# Mutating an antibody Fv against the transcriptional antiterminator Rof

Target, Rof from Phaeodactylibacter sp.: MPTPEKYIPIDCNFYDRIEAAIVQRRIVRLEYRDAEGQATSAETKLQDTQTKAGEEFLLLPSGEQIRMDRILSLDGVPVPKSC

Starting Fv, numbered sequentially along each chain: VH: QVQLPESGPRLVKPSETLSLTCSVSGESIDGDYAYDTWIRQHPGKGLEWIGNIFHGGSAFYSPSLKTRLTISIDTSKNQFYLRLNSATAADTAVYYCARRTFELDPDTNDIKIKDVWGQGTTVTVSS VL: DIVMTQSPLSLPVTPGEPASISCRSSQSLVTSYGNNYLDWYLQKPGQSPQLLIYLASNRASGVPDRFSGSGSGTYFTLKISRVEAEDVGVYYCMQQKQYPYTFGQGTKVEIK

Structure prediction before any mutation:
């Protein structure tokens, strides 16, 4: 049974797509779970990635930080399930 | 082949909860690169999006329905659900479930989209 | 909400002739890399909707090449190069740029 809040790294190929979007400075459509667990949608550039205590985060220009395993989709394409 | 039969009561009394089940057959509901959707169609009218759900249980809802609406998933039964509280006559419609899957070409990164829709189930909200 | 407006709402056709349906959105459906989040569906009489075109111009698997989609931003067109009897039904455009996803009112295509 998966443990809530335990970090599960996302698929490496999908991580590479996130990094490419950061380098390209393109505006993406992002669906994710926010810190309260609510499904949220944004149209935004992706600013950077950051690793904290073994967990990977996506940084938005708004200052919001999203733990990568809470990303639901990028440009309408669902993120593969982490195993 | 993938099929999405809808099921649930065809008649719902006003103020009661409209509850529907979509059973996914032919593939696992929690497969990669997929999400599931509820859509409805009022008598003689067009299509209305109700909401999406991702296999982890996170859902997006139509704002006009959000306060009454829950979409949920049970991966062990390969089903996802619609619950619409406080039903009124305005909720009378044909309800469809649909599944969108994505195929990623690893060489070109091109994405192909495939939709599968259920046959639809008519729900009447009436005294 | 993004409002989707189709024209015409009723389209009587003669088999073998071309047909064209337009869809206009109240807001742009394009992103910075040119993706247009606009799909076309056909609902044949007595059937569920089926996907014809995704991302404005991509034909879904199994859809005949007489169907084509074009357009960008706020104006989109679905064309049928030579209408066949099996093409009758109601055609819908739908945007998936932002929630809530919204459909056009539908265009009923029927044989004269």
């Amino acid at each position: 049974m998966p443990t809530p809040e335990k970090y599960i790294p996302i698929d490496c190929n999908f991580y590479d797509r996130i990094e490419a979007a950061i380098v390209q400075r393109r505006i993406v459509r992002l669906e994710y779970r926010d810190a309260e667990g609510q499904a949220t949608s944004a149209e935004t550039k992706l600013q950077d990635t950051q690793t904290k205590a073994g967990e990977e985060f996506l940084l938005l220009p708004s200052g919001e930080q999203i733990r990568m395993d809470r990303i639901l989709s990028l440009d309408g394409v669902p993120v593969p399930k982490s195993c | 082949q993938v099929q999405l039969p809808e099921s649930g009561p065809r008649l719902v009394k006003p103020s009661e909860t409209l509850s529907l089940t979509c059973s996914v057959s032919g593939e696992s509901i929690d497969g990669d690169y997929a999400y599931d959707t509820w859509i409805r169609q009022h008598p003689g009218k067009g299509l209305e999006w109700i909401g999406n759900i991702f296999h982890g249980g996170s859902a997006f809802y139509s704002p006009s329905l959000k306060t009454r609406l829950t979409i949920s998933i049970d991966t062990s039964k390969n089903q996802f659900y619609l619950r619409l509280n406080s039903a009124t006559a305005a909720d009378t419609a044909v309800y469809y479930c649909a599944r969108r899957t994505f195929e990623l070409d690893p060489d070109t990164n091109d994405i192909k989209i495939k939709d599968v829709w259920g046959q639809g189930t008519t729900v009447t909200v009436s005294s | 909400d993004i409002v989707m407006t189709q024209s015409p709402l009723s389209l009587p056709v003669t088999p073998g002739e071309p047909a064209s349906i337009s869809c206009r959105s109240s807001q742009s459906l394009v992103t910075s890399y040119g993706n247009n989040y606009l799909d076309w569906y056909l609902q044949k009489p007595g059937q569920s909707p089926q996907l014809l075109i995704y991302l404005a111009s991509n034909r879904a698997s199994g859809v005949p090449d007489r169907f084509s989609g074009s357009g960008s931003g706020t104006y989109f067109t679905l064309k049928i190069s030579r209408v066949e009897a099996e093409d009758v039904g109601v055609y819908y455009c739908m945007q998936q740029k932002q929630y809530p996803y919204t459909f056009g009112q539908g265009t009923k295509v029927e044989i004269k």

All structures here were modelled, and every verdict on binding is a prediction drawn from them, not a measurement.

## VH F54Y + VH F60P

This mutant was strongly disfavored by the calculation relative to the starting design, the initial reference. In CDR-H2, VH Phe54 had rested against target Leu72, Ser73 and Pro78, while VH Phe60 covered target Glu31, Ala39, Thr40, Ser41 and Leu72. The mutant could not be placed reliably. Proline removes a broad ring and constrains the backbone, but its effect could not be separated from that of the added hydroxyl.

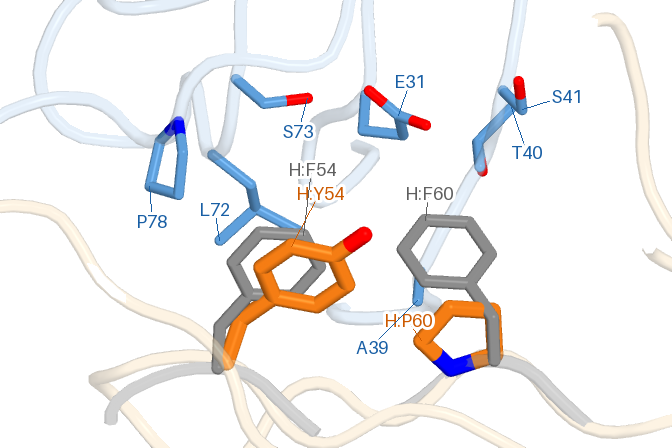
VH F54Y + VH F60P overlaid on the reference pose near target Ala39, Leu72 and Pro78, with old side chains gray, new ones orange and target residues blue. In every panel, a dashed line is a polar contact in that particular model; some don't hold up in repeat predictions, and the text doesn't count them.

## VH F60V + VL Y37F

By the model, this pair was much less likely to bind. VH Val60 reached only target Ala39. In CDR-L1, VL Phe37 lay against target Arg29, Asp75 and Gly76 but lacked the hydroxyl that had hydrogen-bonded to the Asp75 backbone. VH Asp32 also lost hold of target Pro80 and Lys81. New hydrogen bonds to target Arg33 apparently did not compensate, and either mutation could have been responsible.

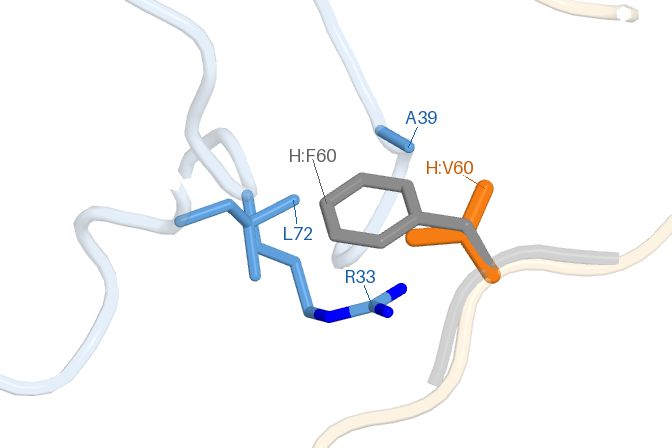
VH F60V near target Arg33, Ala39 and Leu72, with the old binder overlaid on the new pose.

## VL Y33A

The calculation was essentially indifferent to VL Y33A, and the reference stayed. The CDR-L1 tyrosine had leaned on target Arg26, which alanine only grazed. That packing seemed to contribute little.

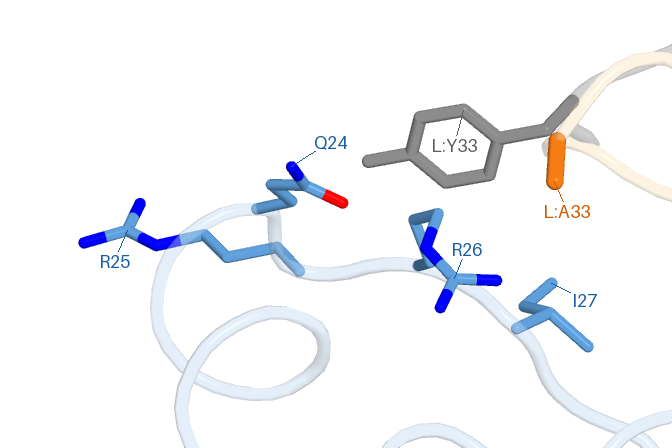
VL Y33A beside target Gln24, Arg25, Arg26 and Ile27.

## VH F60L

VH F60L was disfavored by the calculation. Leucine kept target Ala39 and Thr40 but gave up Glu31, Ser41 and Leu72. VL Tyr99 lost its hydrogen bond to target Glu31, while VH His55 gained one to the target Val79 backbone. Hydrophobicity alone seemed insufficient, probably because a flat ring spans these strand residues better than a branched chain.

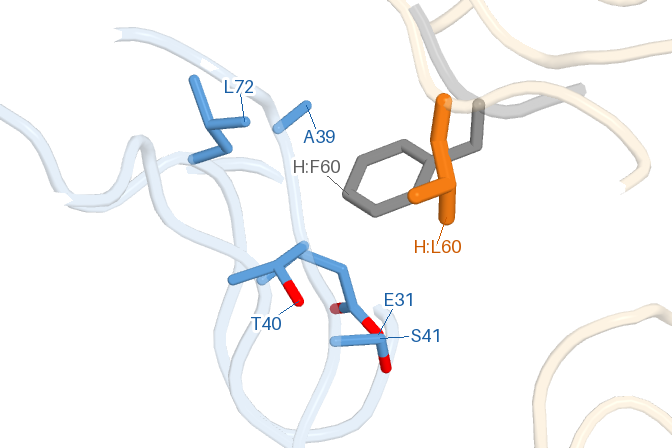
VH F60L against target Glu31, Ala39, Thr40, Ser41 and Leu72.

## VH D32V + VH F60H

The model rated this mutant far less likely to bind. No dependable complex emerged. VH Asp32, in CDR-H1, had touched target Pro80 and hydrogen-bonded to the Lys81 backbone. Valine removed its polar side chain while histidine changed the ring at VH position 60, so the cause was ambiguous.

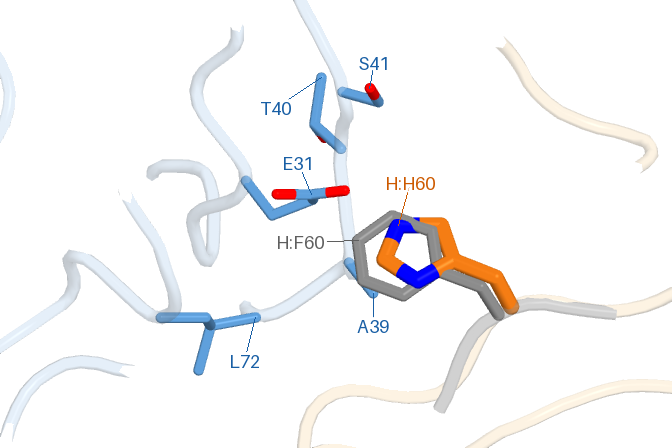
VH F60H from the double mutant, overlaid on the reference pose near target Glu31, Ala39 and Leu72.

## VH F60H

On its own, VH F60H was also strongly disfavored by the calculation. It again left the pose unresolved, so VH D32V was not needed to explain the previous result. Histidine is aromatic but smaller and more polar than phenylalanine, and presumably suited target Ala39 and Leu72 poorly.

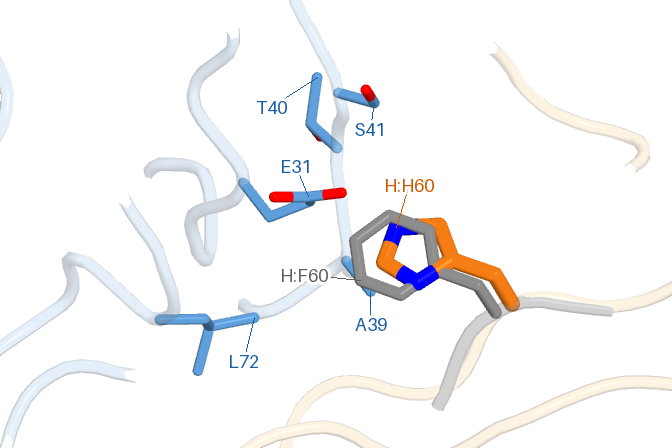
VH F60H alone, overlaid on the reference pose near target Glu31, Ala39 and Leu72.

## VL K97R

VL K97R was favored by the calculation and became the reference. This CDR-L3 position kept its salt bridge to target Glu43 and added a hydrogen bond from its backbone to target Arg29, despite bringing like charges close together. VL Tyr37 shifted its packing from target Asp75 to Arg29. Arginine's longer reach and broad guanidinium group may have engaged Glu43 with better geometry.

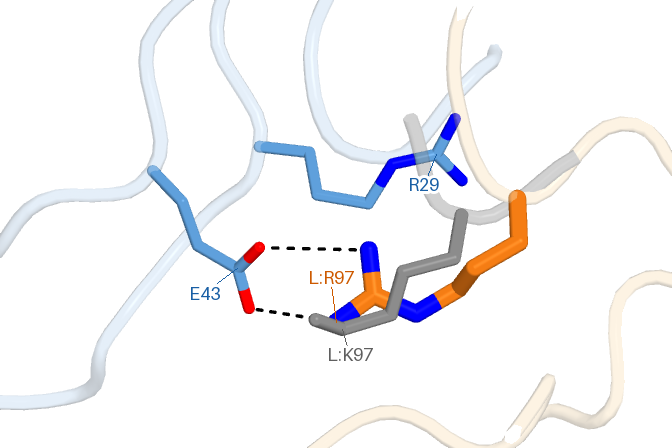
VL K97R with target Arg29 and Glu43.

## VH S58Q

With VH S58Q, the Fv was much less likely to bind, by the model. Serine and glutamine both contacted target Arg33 and Leu72 from CDR-H2, so the contacts did not explain the drop.

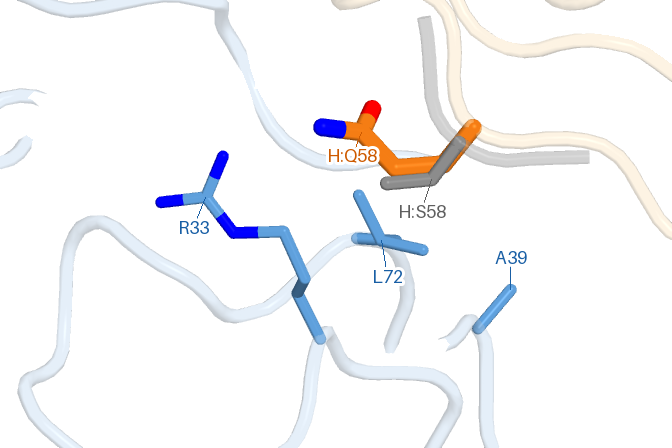
VH S58Q near target Arg33, Ala39 and Leu72.

## VL Y99K

The calculation heavily disfavored VL Y99K. The CDR-L3 tyrosine had hydrogen-bonded to target Glu31 and lain against it and Ser41. Lysine might have paired with the glutamate, yet made no lasting contact. The pose moved, separating VH Ser58 from target Arg33 and VH Ile111 from target Val77. The rigid ring probably helped seat the Fv in a way a flexible charge could not.

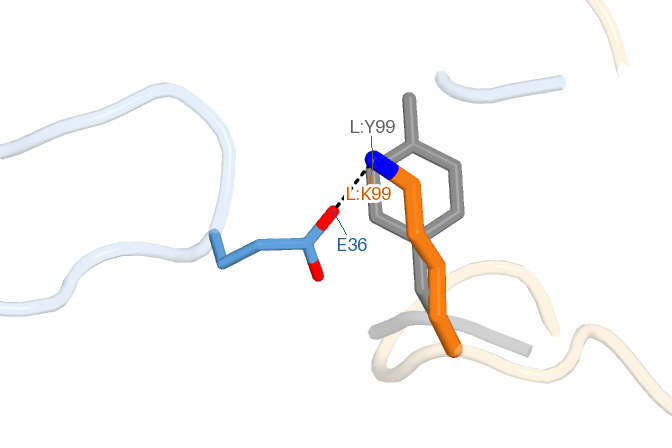
VL Y99K and target Glu36, with the old binder overlaid on the new pose.

## VH G56E + VL S32L

This combination was less likely to bind, by the model. Where CDR-H2 glycine had made no persistent contact, VH Glu56 formed a salt bridge with target Arg33 and touched Leu72. In CDR-L1, VL Leu32 settled against target Ile27, which serine had only brushed. VL Tyr101 gained contact with target Arg29, but VL Tyr33 lost target Asp75, which it had engaged in the reference, and VH Ile111 lost target Val77. Attractive local contacts thus did not ensure a better prediction, and neither mutation could be singled out.

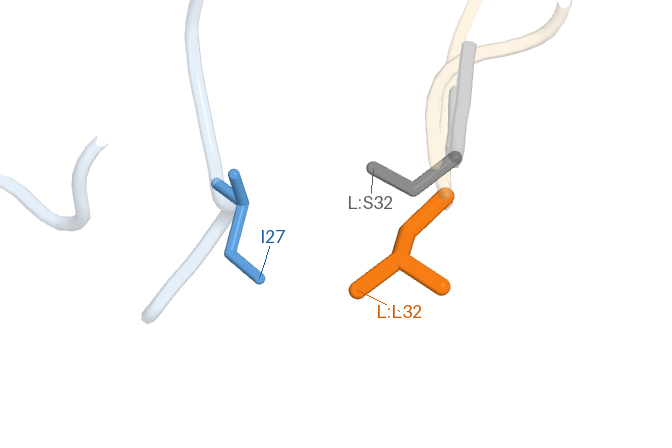
VL S32L beside target Ile27.

## VL R97Q

VL R97Q was sharply disfavored by the calculation. Glutamine preserved the backbone hydrogen bond to target Arg29 and removed the like-charge pairing, but reduced the salt bridge with target Glu43 to a neutral hydrogen bond. VL Tyr33 also lost its bond to target Asp75, while VL Ser32 gained one to the target Ile27 backbone. Alongside lysine and arginine, this suggested that positive charge facing Glu43 mattered.

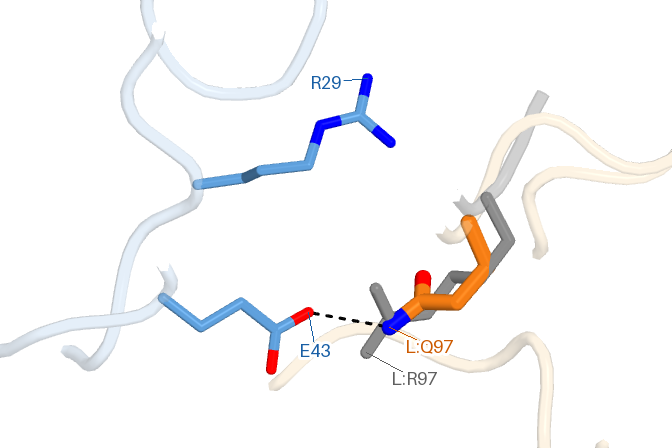
VL R97Q with target Arg29 and Glu43.

## VH F102W

By the model, VH F102W made binding far less likely. The CDR-H3 phenylalanine had sat on target Val77 and Pro78, and tryptophan yielded no trustworthy pose. The larger indole may not have fitted against this nonpolar loop.

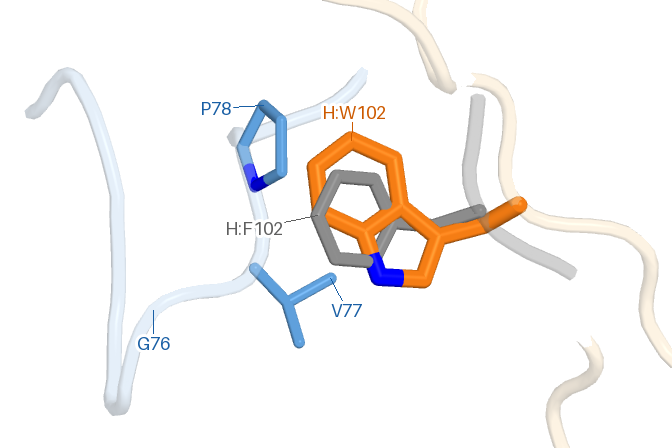
VH F102W overlaid on the reference pose near target Gly76, Val77 and Pro78.

## VL Y33K

The calculation strongly disfavored VL Y33K. Tyrosine's hydrogen bond and packing with target Asp75 disappeared, and lysine lay against the like-charged target Arg26. VL Tyr37 also left target Arg29. Since alanine had been tolerated, albeit in the starting design, repulsion was a likelier cause than loss of the ring alone.

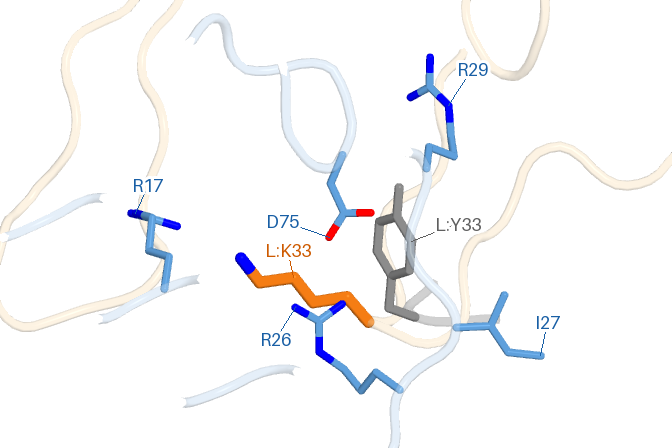
VL Y33K among target Arg17, Arg26, Ile27, Arg29 and Asp75.

## VH G56N + VL T31L

This mutant was more likely to bind, by the model, and both mutations joined VL K97R in the reference. VH Asn56 hydrogen-bonded through its backbone to target Arg33. In CDR-L1, threonine had scarcely reached target Arg29, whereas VL Leu31 packed against Arg29 and Asp75, plausibly using their nonpolar stems. VL Ser32 gained a hydrogen bond to target Asp75.

Changes at VL Tyr101, VL Tyr33 and VH Ile111 matched those in VH G56E + VL S32L, so they could not explain the opposite outcome. Neither mutation was tested alone.

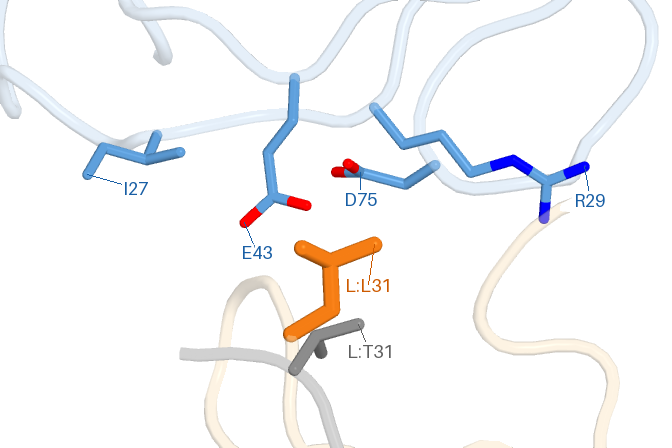
VL T31L among target Ile27, Arg29, Glu43 and Asp75.

## VH G31D + VH F60D

These aspartates were strongly disfavored by the calculation. No credible pose was found. VH Gly31, in CDR-H1, had only skimmed target Lys81, while VH Asp60 replaced the broad ring with a charge that could repel target Glu31. That fitted the earlier results at VH position 60, though VH G31D may have contributed.

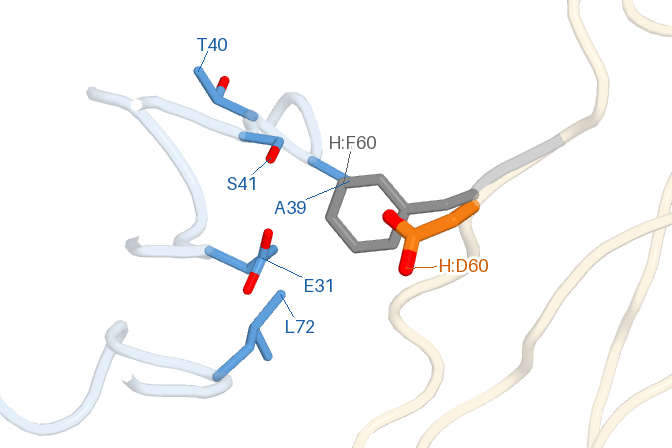
VH F60D overlaid on the reference pose near target Glu31, Ala39 and Leu72.

## VH H55F + VH S58Q

The model judged this pair much less likely to bind. In the reference, VH His55 touched target Lys81, and VH Ser58 hydrogen-bonded to target Arg33 and contacted Leu72. The mutant's placement was uncertain. VH S58Q had already fared badly alone, so no separate verdict on VH H55F was possible.

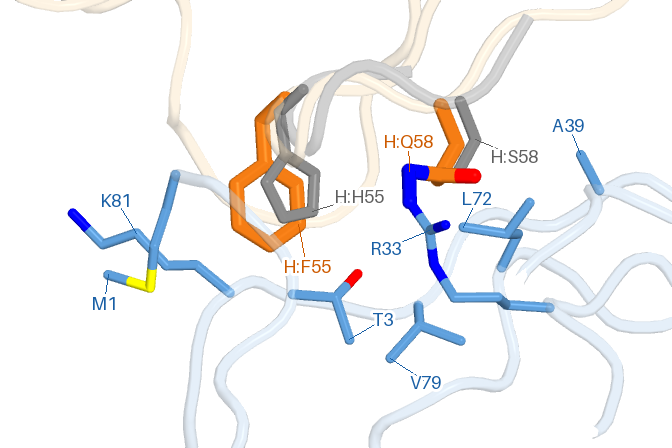
VH H55F + VH S58Q with target Arg33, Ala39, Leu72, Val79 and Lys81.

## The resulting design

The best design carried VH G56N + VL T31L + VL K97R. The calculation favored it strongly over the start and modelled its interface with confidence.

Final Fv: VH: QVQLPESGPRLVKPSETLSLTCSVSGESIDGDYAYDTWIRQHPGKGLEWIGNIFHNGSAFYSPSLKTRLTISIDTSKNQFYLRLNSATAADTAVYYCARRTFELDPDTNDIKIKDVWGQGTTVTVSS VL: DIVMTQSPLSLPVTPGEPASISCRSSQSLVLSYGNNYLDWYLQKPGQSPQLLIYLASNRASGVPDRFSGSGSGTYFTLKISRVEAEDVGVYYCMQQRQYPYTFGQGTKVEIK

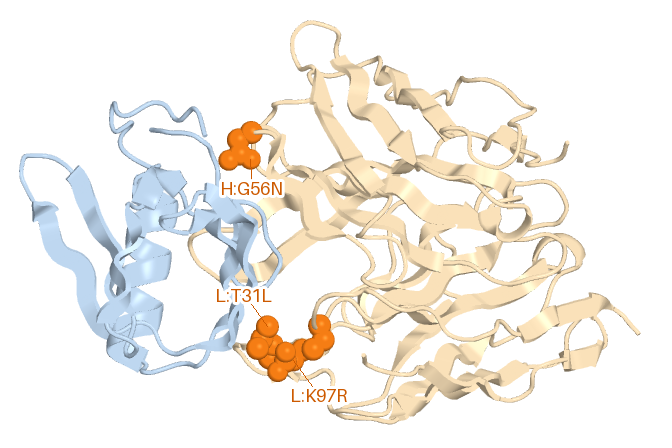
The whole final complex, with the target pale blue, the binder pale orange and side chains that differ from the start as orange spheres.

## What Rof wanted from a binder

The predictions favored aromatic rings on the target's strands: VH Phe60 across Glu31, Ala39, Thr40, Ser41 and Leu72, and VL Tyr99 on Glu31 and Ser41. They preferred phenylalanine to tryptophan at VH position 102, over target Val77 and Pro78, and serine to glutamine at VH position 58, beside target Arg33. Target Glu43 called for a positive charge at VL position 97, preferably arginine.

VL Leu31, on target Arg29 and Asp75, and VH Asn56, at target Arg33, were favored as a pair. VH Phe54, VH Asp32, VL Tyr37 and VL Tyr101 also contacted the target in the final model, but their individual importance was not isolated.

The predictions argued against smaller or polar replacements for VH Phe60, extra bulk at VH positions 58 and 102, a neutral residue opposite target Glu43, and lysine either replacing VL Tyr99 or facing target Arg26.